Client: A phenylalanine sits among several arginines at this site on the polymerase beta nucleotidyltransferase domain-containing protein from Chloroflexota. I want a nanobody against it.

The target is: MALDITPEQMAVYQATARRRRQQKAQALAARHQRAWQVAREGAQLLKERFGARRVVVFGSALFPEKFYVRSDVDLAVWGVPERLYYRAVSRLLSLDPGISVDLVEAELAPPELLATIEREGVVL

My starting nanobody, numbered sequentially, is: EVKLVESGGGLVQPGGSLRLSCAASGSISRFNTIGWYRQTPGKQRDLVADIFSDGDIDYGDSVKGRFTISRDNTKNTVYLQMNSLKPEDTAVYYCYGFESERDEYWGQGTQVTVSS

A model of the two together, with the target as the first chain:
Amino acid sequence: MALDITPEQMAVYQATARRRRQQKAQALAARHQRAWQVAREGAQLLKERFGARRVVVFGSALFPEKFYVRSDVDLAVWGVPERLYYRAVSRLLSLDPGISVDLVEAELAPPELLATIEREGVVL
Amino acid sequence: EVKLVESGGGLVQPGGSLRLSCAASGSISRFNTIGWYRQTPGKQRDLVADIFSDGDIDYGDSVKGRFTISRDNTKNTVYLQMNSLKPEDTAVYYCYGFESERDEYWGQGTQVTVSS
Repeated sequence: MALDITPEQMAVYQATARRRRQQKAQALAARHQRAWQVAREGAQLLKERFGARRVVVFGSALFPEKFYVRSDVDLAVWGVPERLYYRAVSRLLSLDPGISVDLVEAELAPPELLATIEREGVVL
Repeated sequence: EVKLVESGGGLVQPGGSLRLSCAASGSISRFNTIGWYRQTPGKQRDLVADIFSDGDIDYGDSVKGRFTISRDNTKNTVYLQMNSLKPEDTAVYYCYGFESERDEYWGQGTQVTVSS
């Protein structure tokens, strides 16, 4: 019976579970660190190639406990012409295939979103 | 106050070559990107090629491998070498420059016609 799991077998199950949880936590932390690298590389690309005046990272990347396997990097940008926007997005998405980037043109952002970006974001 | 002036357009047979020049009245090293767009009647201006300030180059998909963009900062001139021209390349070609903070500059355009 249940009965059928010895203390030694239980210890193996618990050790296996602990190892898997630790591996998952390490993978999420590594992804979060890579997301910040993508944000900084993206800001540099936006400023140097697309003439951005200002770039701000916001959203879940700011909070490790809210950054999951499918979380995007959120960037707000000022000073990129509309005709260059989609080329900028294309270049940002090419930085890391495992990290999607959401690019907000701050000049066009809804007022409530802009307020959140200004309040919570980190200037890069 | 930078002015962009295109030259080198004209009539050419399919498979031929043409070289466009864009002379700037000021320093082109100030542009974050400078290059060429083209427009056919009734359509938007499409990217042909441009050069970023760090020297990286972007080409439109339909011209990649056939067109080459280059610049000469001492002459403040950007060139477009167009090889293996096709009837679909017929358009008005515009020189375009972007300086930071959304300052965009356009030339007046030069007609390129590829026809038998």

Consultant: The structures and binding effects are all predictions, so they may be mistaken. Your starting design has no reliable pose. We compare each variant with the parent, the best design so far.

Client: What do N32L in CDR1 and E99L in CDR3 do?

Consultant: They are predicted to be neutral, so the parent stays. Binder Leu32 only grazes the target from Glu48 to Gly51, and Leu99 finds no lasting partner.

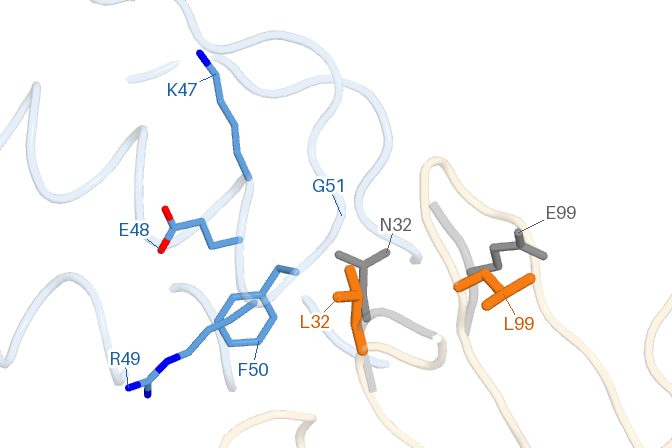
N32L and E99L near target Lys47 to Gly51, with old side chains gray, new ones orange and target residues blue. Dashes in these pictures mark polar contacts in a single prediction; some don't hold up in repeat predictions, and the text doesn't count them.

Client: And F52N in CDR2 with F98Y in CDR3?

Consultant: Predicted binding is reduced. Neither parent nor variant docks convincingly, so contacts cannot tell us why.

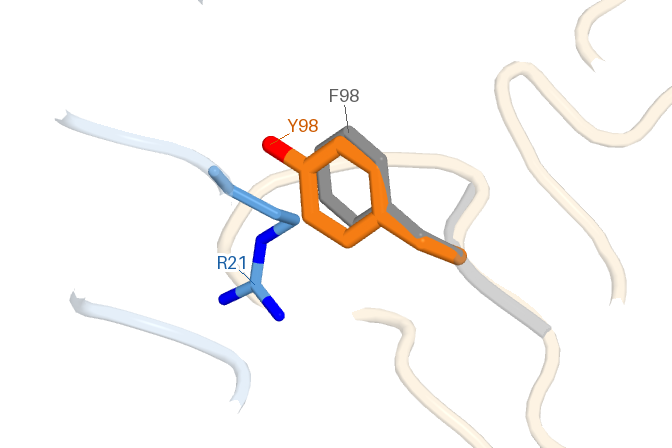
F98Y with target Arg21, the old binder overlaid on the new pose.

Client: What about F52W with F98Y?

Consultant: Predicted affinity rises, and this becomes the parent. A defined pose appears, with binder Trp52 against target Arg49, Phe50 and Leu84. Binder Tyr98 lies against target Phe50, Pro81 and Leu84 and hydrogen-bonds to the backbone of Phe50 and Gly79. Only position 52 differs from the previous variant, so tryptophan is favored over asparagine, probably because its broad ring covers nonpolar surface.

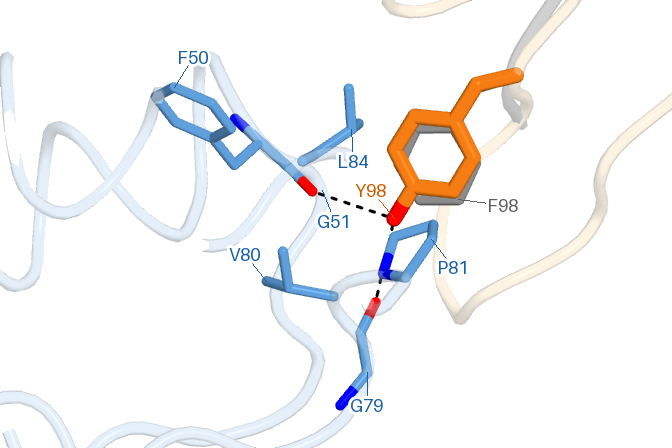
F98Y among target Phe50, Gly79, Pro81 and Leu84.

Client: Suppose we make Y98S and E101S.

Consultant: That is predicted to be very harmful, and the pose becomes uncertain. Serine lacks the ring and reach of binder Tyr98. Binder Glu101 rests on target Arg53 and pairs its backbone with Gly51 and Gly79, so its replacement may also matter.

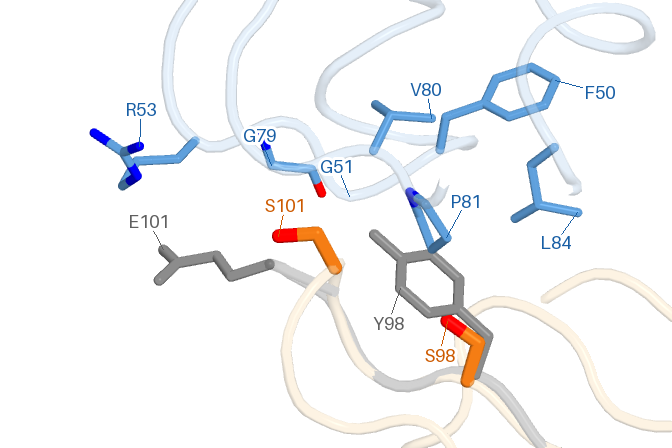
Y98S and E101S overlaid on the parent's pose, by target Phe50, Arg53 and Gly79.

Client: How do Y96H and R102K fare in CDR3?

Consultant: Predicted binding is sharply reduced, with no dependable pose. In the parent, binder Tyr96 leans on target Arg83, while Arg102 runs along target Gly79, Val80 and Pro81, hydrogen-bonding to the backbone. Either mutation could be responsible.

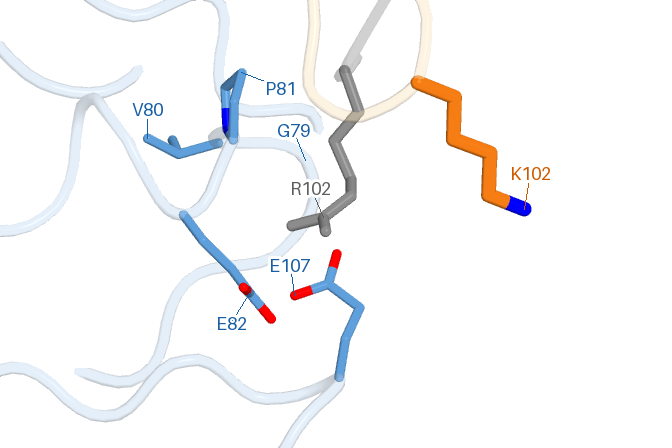
R102K overlaid on the parent's pose, beside target Gly79 to Glu82 and Glu107.

Client: What happens with Y96E and E101Q?

Consultant: The variant is much less likely to bind, by the model, and has no clear placement. Glutamate could in principle pair with target Arg83, but it lacks the flat face that binder Tyr96 offers. Gln101 also removes a charge near target Arg53.

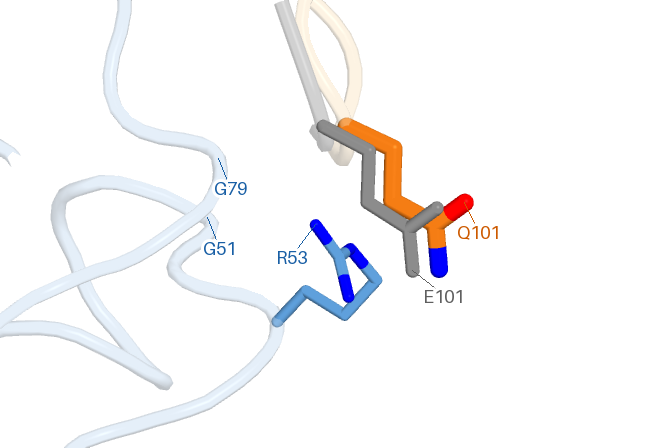
E101Q beside target Gly51, Arg53 and Gly79.

Client: Consider D54E in CDR2 and E104F in CDR3.

Consultant: Predicted affinity falls steeply, and the docking is unreliable. The parent has salt bridges from binder Asp54 to target Arg49 and from binder Glu104 to target Arg83. Glu54 keeps its charge and Phe104 does not, making the latter the likelier culprit.

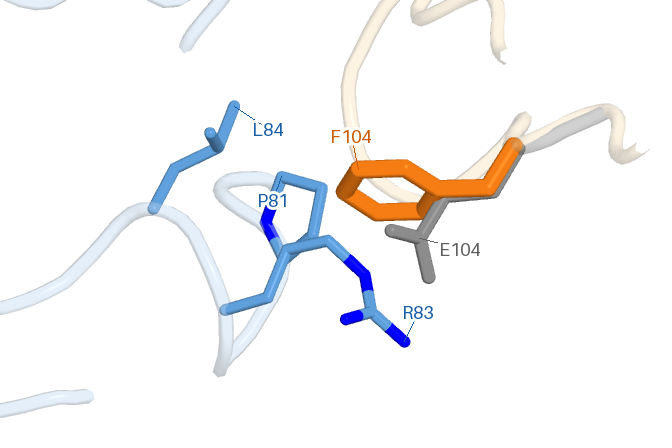
E104F overlaid on the parent's pose, near target Pro81, Arg83 and Leu84.

Client: And N32T with Y96D?

Consultant: The pair is predicted to be strongly deleterious, leaving no trustworthy pose. It replaces both binder Asn32, which hydrogen-bonds to the backbone of target Arg49, and the ring against target Arg83. An acid at 96 again seems a poor substitute, though it is not tested alone.

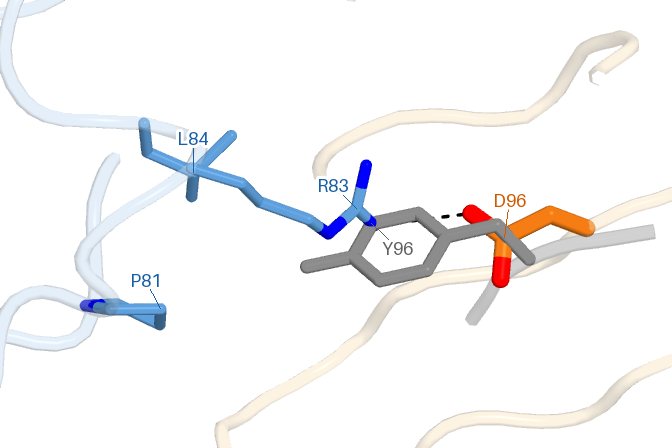
Y96D near target Pro81, Arg83 and Leu84.

Client: What if N32L is combined with R102K?

Consultant: Predicted binding is improved, and both mutations enter the parent. Binder Leu32 trades the hydrogen bond to target Arg49 for nonpolar contact with Phe50. Binder Lys102 keeps the backbone pairing with target Gly79 and the packing through Pro81, loses a hydrogen bond to Val80, and gains a salt bridge to Glu107. Binder Glu101 lets go of target Gly79, and Ser100 eases off Gly51. Either mutation may supply the gain, but His96 now looks the likelier problem in the earlier R102K variant.

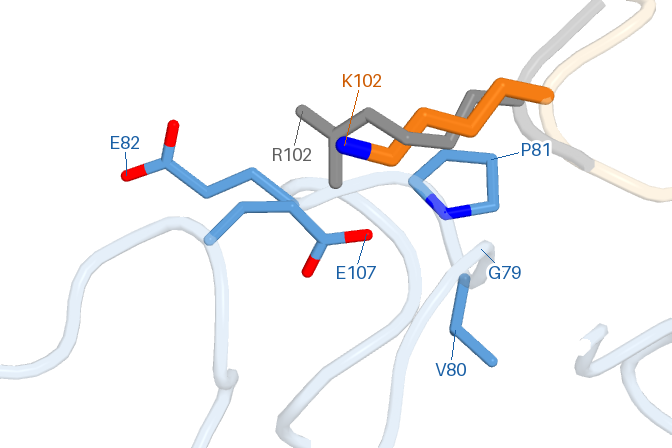
R102K with target Gly79, Val80, Pro81 and Glu107.

Client: What about shortening two acids, E101D and E104D?

Consultant: This is predicted to be harmful. Binder Asp101 adds a salt bridge to target Arg53, but Asp104 loses the bridge to target Arg83 and the contact with Pro81. Glutamate's extra reach at 104 probably matters more than the new charge pair.

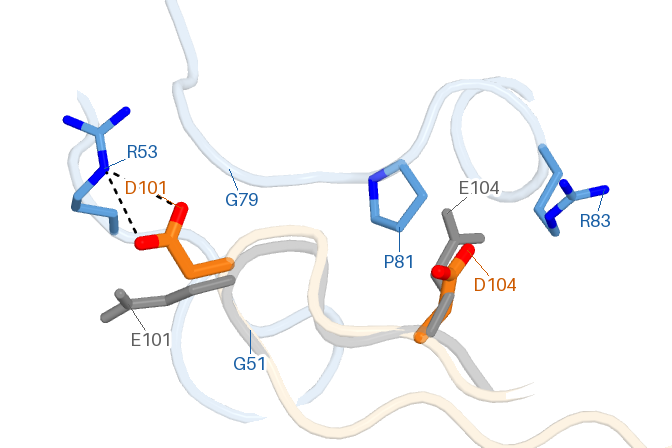
E101D and E104D with target Arg53, Pro81 and Arg83.

Client: How about Y96F and Y98N?

Consultant: Predicted affinity falls a long way, and no firm pose remains. Binder Phe96 keeps a ring for target Arg83, whereas Asn98 gives up the one against target Phe50, Pro81 and Leu84. I suspect position 98 more.

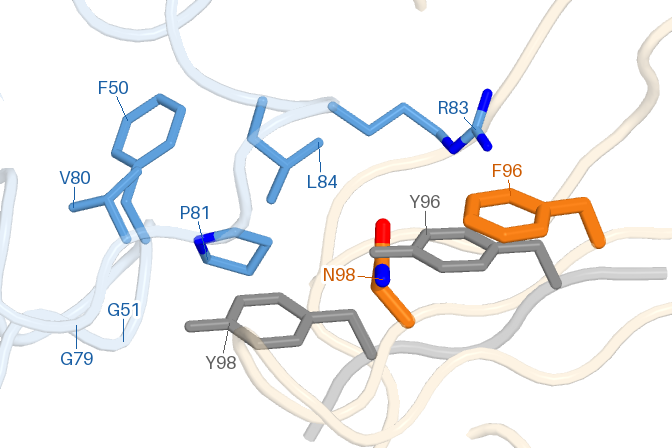
Y96F and Y98N near target Phe50, Pro81, Arg83 and Leu84.

Client: And D50N with D54E, both in CDR2?

Consultant: Predicted binding is essentially unchanged, so we keep the parent. Binder Glu54 preserves the salt bridge to target Arg49. Binder Asn50 loses the bridge to target Arg87, and nearby contacts with Arg87 and Arg91 rearrange or vanish. The charge at binder position 50 appears dispensable.

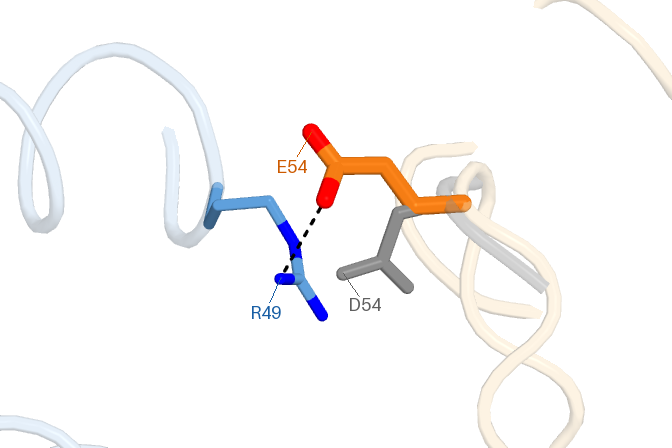
D54E beside target Arg49.

Client: What does D54E do alongside Y96L?

Consultant: That variant is far less likely to bind, by the model. The pose shifts, binder Leu96 and Tyr37 come off target Arg83, and binder Glu54 and Asp58 hold none of the parent's salt bridges there. Since D54E is tolerated in the previous variant, losing the tyrosine at 96 is the probable cause.

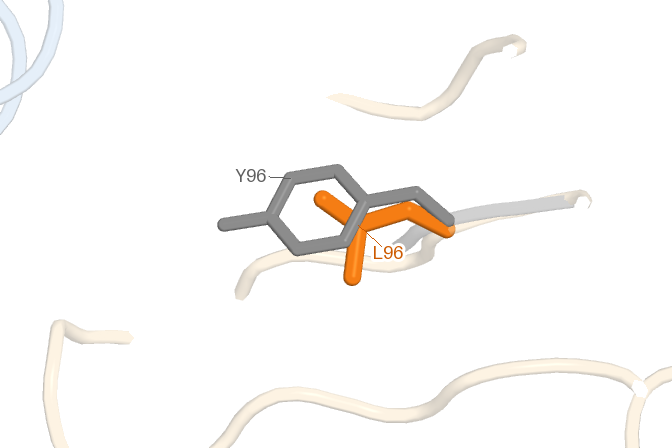
Y96L with the old binder overlaid on the new pose and no target residue close enough to draw.

Client: What is the prediction for D50E and S100Y?

Consultant: They are predicted to be highly deleterious, with no settled pose. Binder Ser100 only brushes target Gly51, and tyrosine may be too bulky beside that loop. Lengthening binder Asp50 could also disturb its pairing with target Arg87.

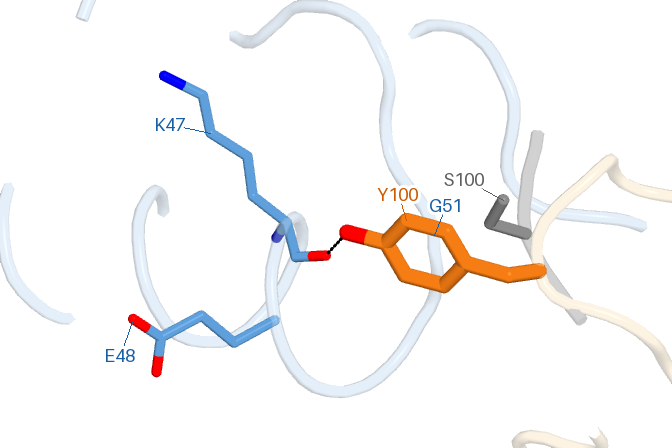
S100Y near target Lys47, Glu48 and Gly51.

Client: Take D54W with Y98R.

Consultant: Predicted binding is greatly reduced, and the model cannot place the nanobody reliably. Binder Trp54 cannot form a salt bridge with target Arg49. Arg98 swaps the ring against target Phe50 and Leu84 for a positive charge, probably unwelcome in this arginine-rich site.

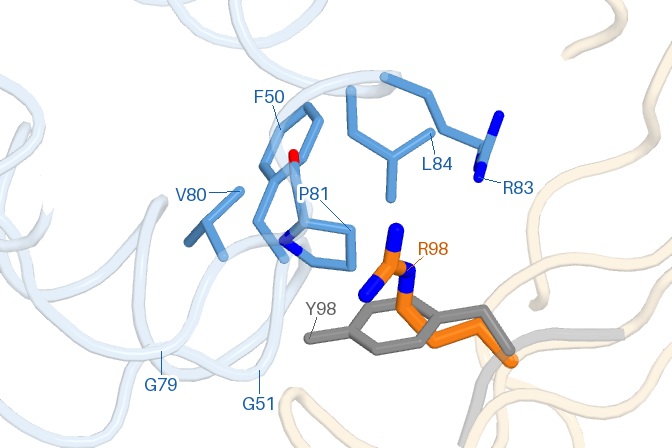
Y98R overlaid on the parent's pose, near target Phe50, Pro81, Arg83 and Leu84.

Client: And Y98H with E101I?

Consultant: Predicted affinity falls heavily, again without a credible pose. Histidine is smaller and more polar than binder Tyr98 and may not span from target Leu84 to the Gly79 backbone. Branched Ile101 might also hinder backbone pairing with target Gly51.

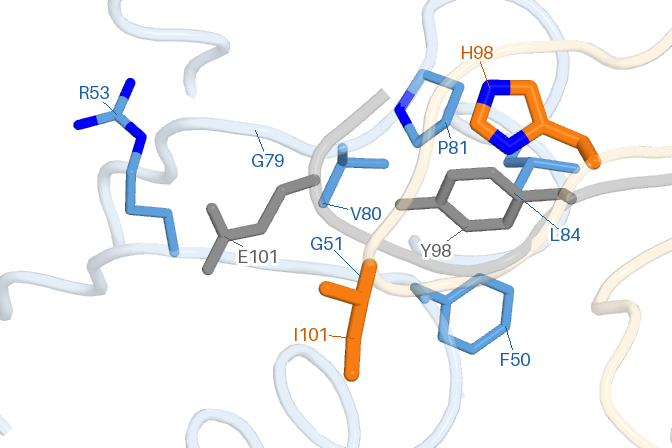
Y98H and E101I near target Phe50, Gly51, Arg53 and Gly79.

Client: What about D50Q and E101N?

Consultant: They are predicted to be beneficial, giving us a new parent. Binder Gln50 drops the salt bridge to target Arg87 and just skims Leu84. Binder Asp56 switches from target Arg91 to Arg87, which loses touch with binder Tyr37 and Leu47. Binder Asn101 retains the backbone bond to target Gly51 and the contact with Arg53, while Ser100 settles against Gly51 and Lys102 against Glu107. These exchanges do not clearly explain the gain, but neither original acid seems necessary.

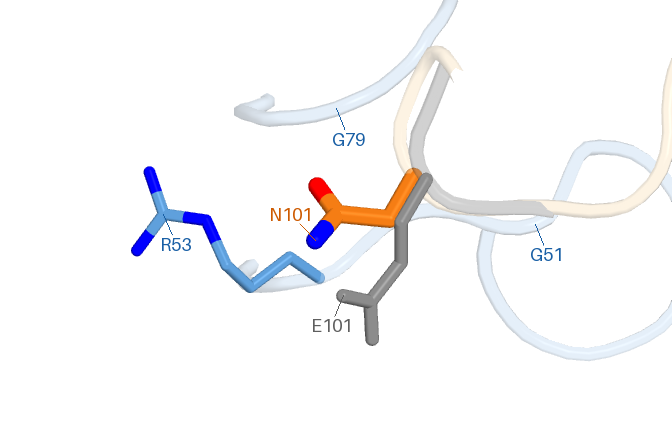
E101N beside target Gly51, Arg53 and Gly79.

Client: What follows from K102M and E104M?

Consultant: The pair is predicted to be severely harmful, and the pose is in doubt. Methionine has similar length but no charge, so binder 102 cannot bridge to target Glu107, nor binder 104 to target Arg83. Packing alone seems insufficient for at least one of them.

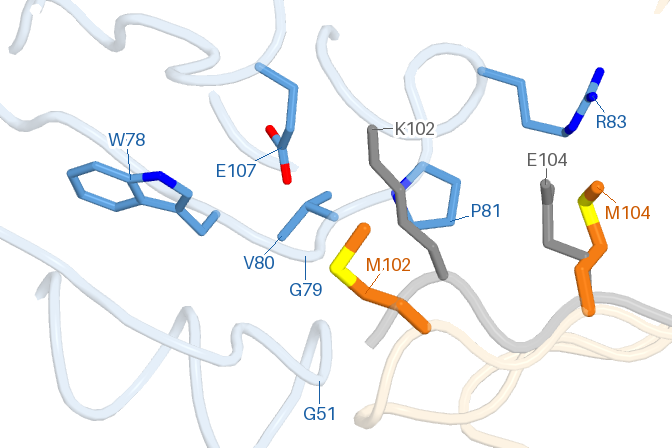
K102M and E104M overlaid on the parent's pose, with target Pro81, Arg83 and Glu107.

Client: And L32Y with Y98K?

Consultant: By the model, this variant is much less likely to bind, and it has no convincing pose. Binder Leu32 and Tyr98 both touch target Phe50. Tyr32 may crowd it, while Lys98 replaces a well-fitted ring with a flexible, charged chain.

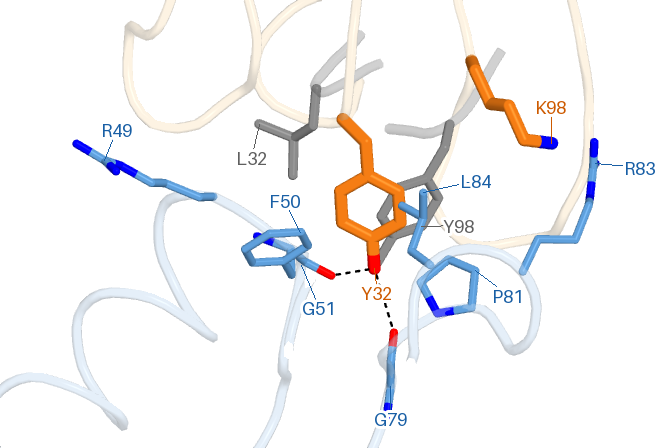
L32Y and Y98K around target Arg49, Phe50, Pro81 and Leu84.

Client: Where does that leave us?

Consultant: The best design carries N32L, D50Q, F52W, F98Y, E101N and R102K. Its predicted binding is greatly improved over the start, and its modelled interface is confident.

Its sequence is: EVKLVESGGGLVQPGGSLRLSCAASGSISRFLTIGWYRQTPGKQRDLVAQIWSDGDIDYGDSVKGRFTISRDNTKNTVYLQMNSLKPEDTAVYYCYGYESNKDEYWGQGTQVTVSS

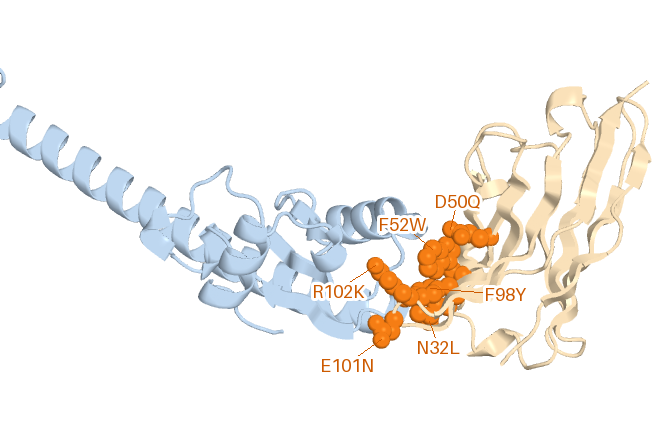
The final complex, with the target pale blue, the binder pale orange and side chains that differ from the start as orange spheres.

Client: So what does this target want from a binder?

Consultant: The predictions favor covering target Phe50 and Leu84 with binder Trp52 and Tyr98, with Leu32 also against Phe50. Tyrosine suits 98 because it can both pack and hydrogen-bond to the target backbone. Target Arg83 takes binder Tyr96, framework Tyr37 and Trp106, and an acid with the reach of Glu104. Binder 101 and 102 pair their backbones with target Gly51 and Gly79, with asparagine favored at 101 and lysine at 102, where it reaches target Glu107. Binder Asp54 rests on target Arg49 and bridges to Arg91, while Asp56 and Asp58 pair with target Arg87. Binder 50 needs no charge.

The predictions argue against replacing either tyrosine at 96 or 98, shortening or neutralizing 104, and adding bulk at 100. Because the mutations come in pairs, those warnings about single positions remain inferences.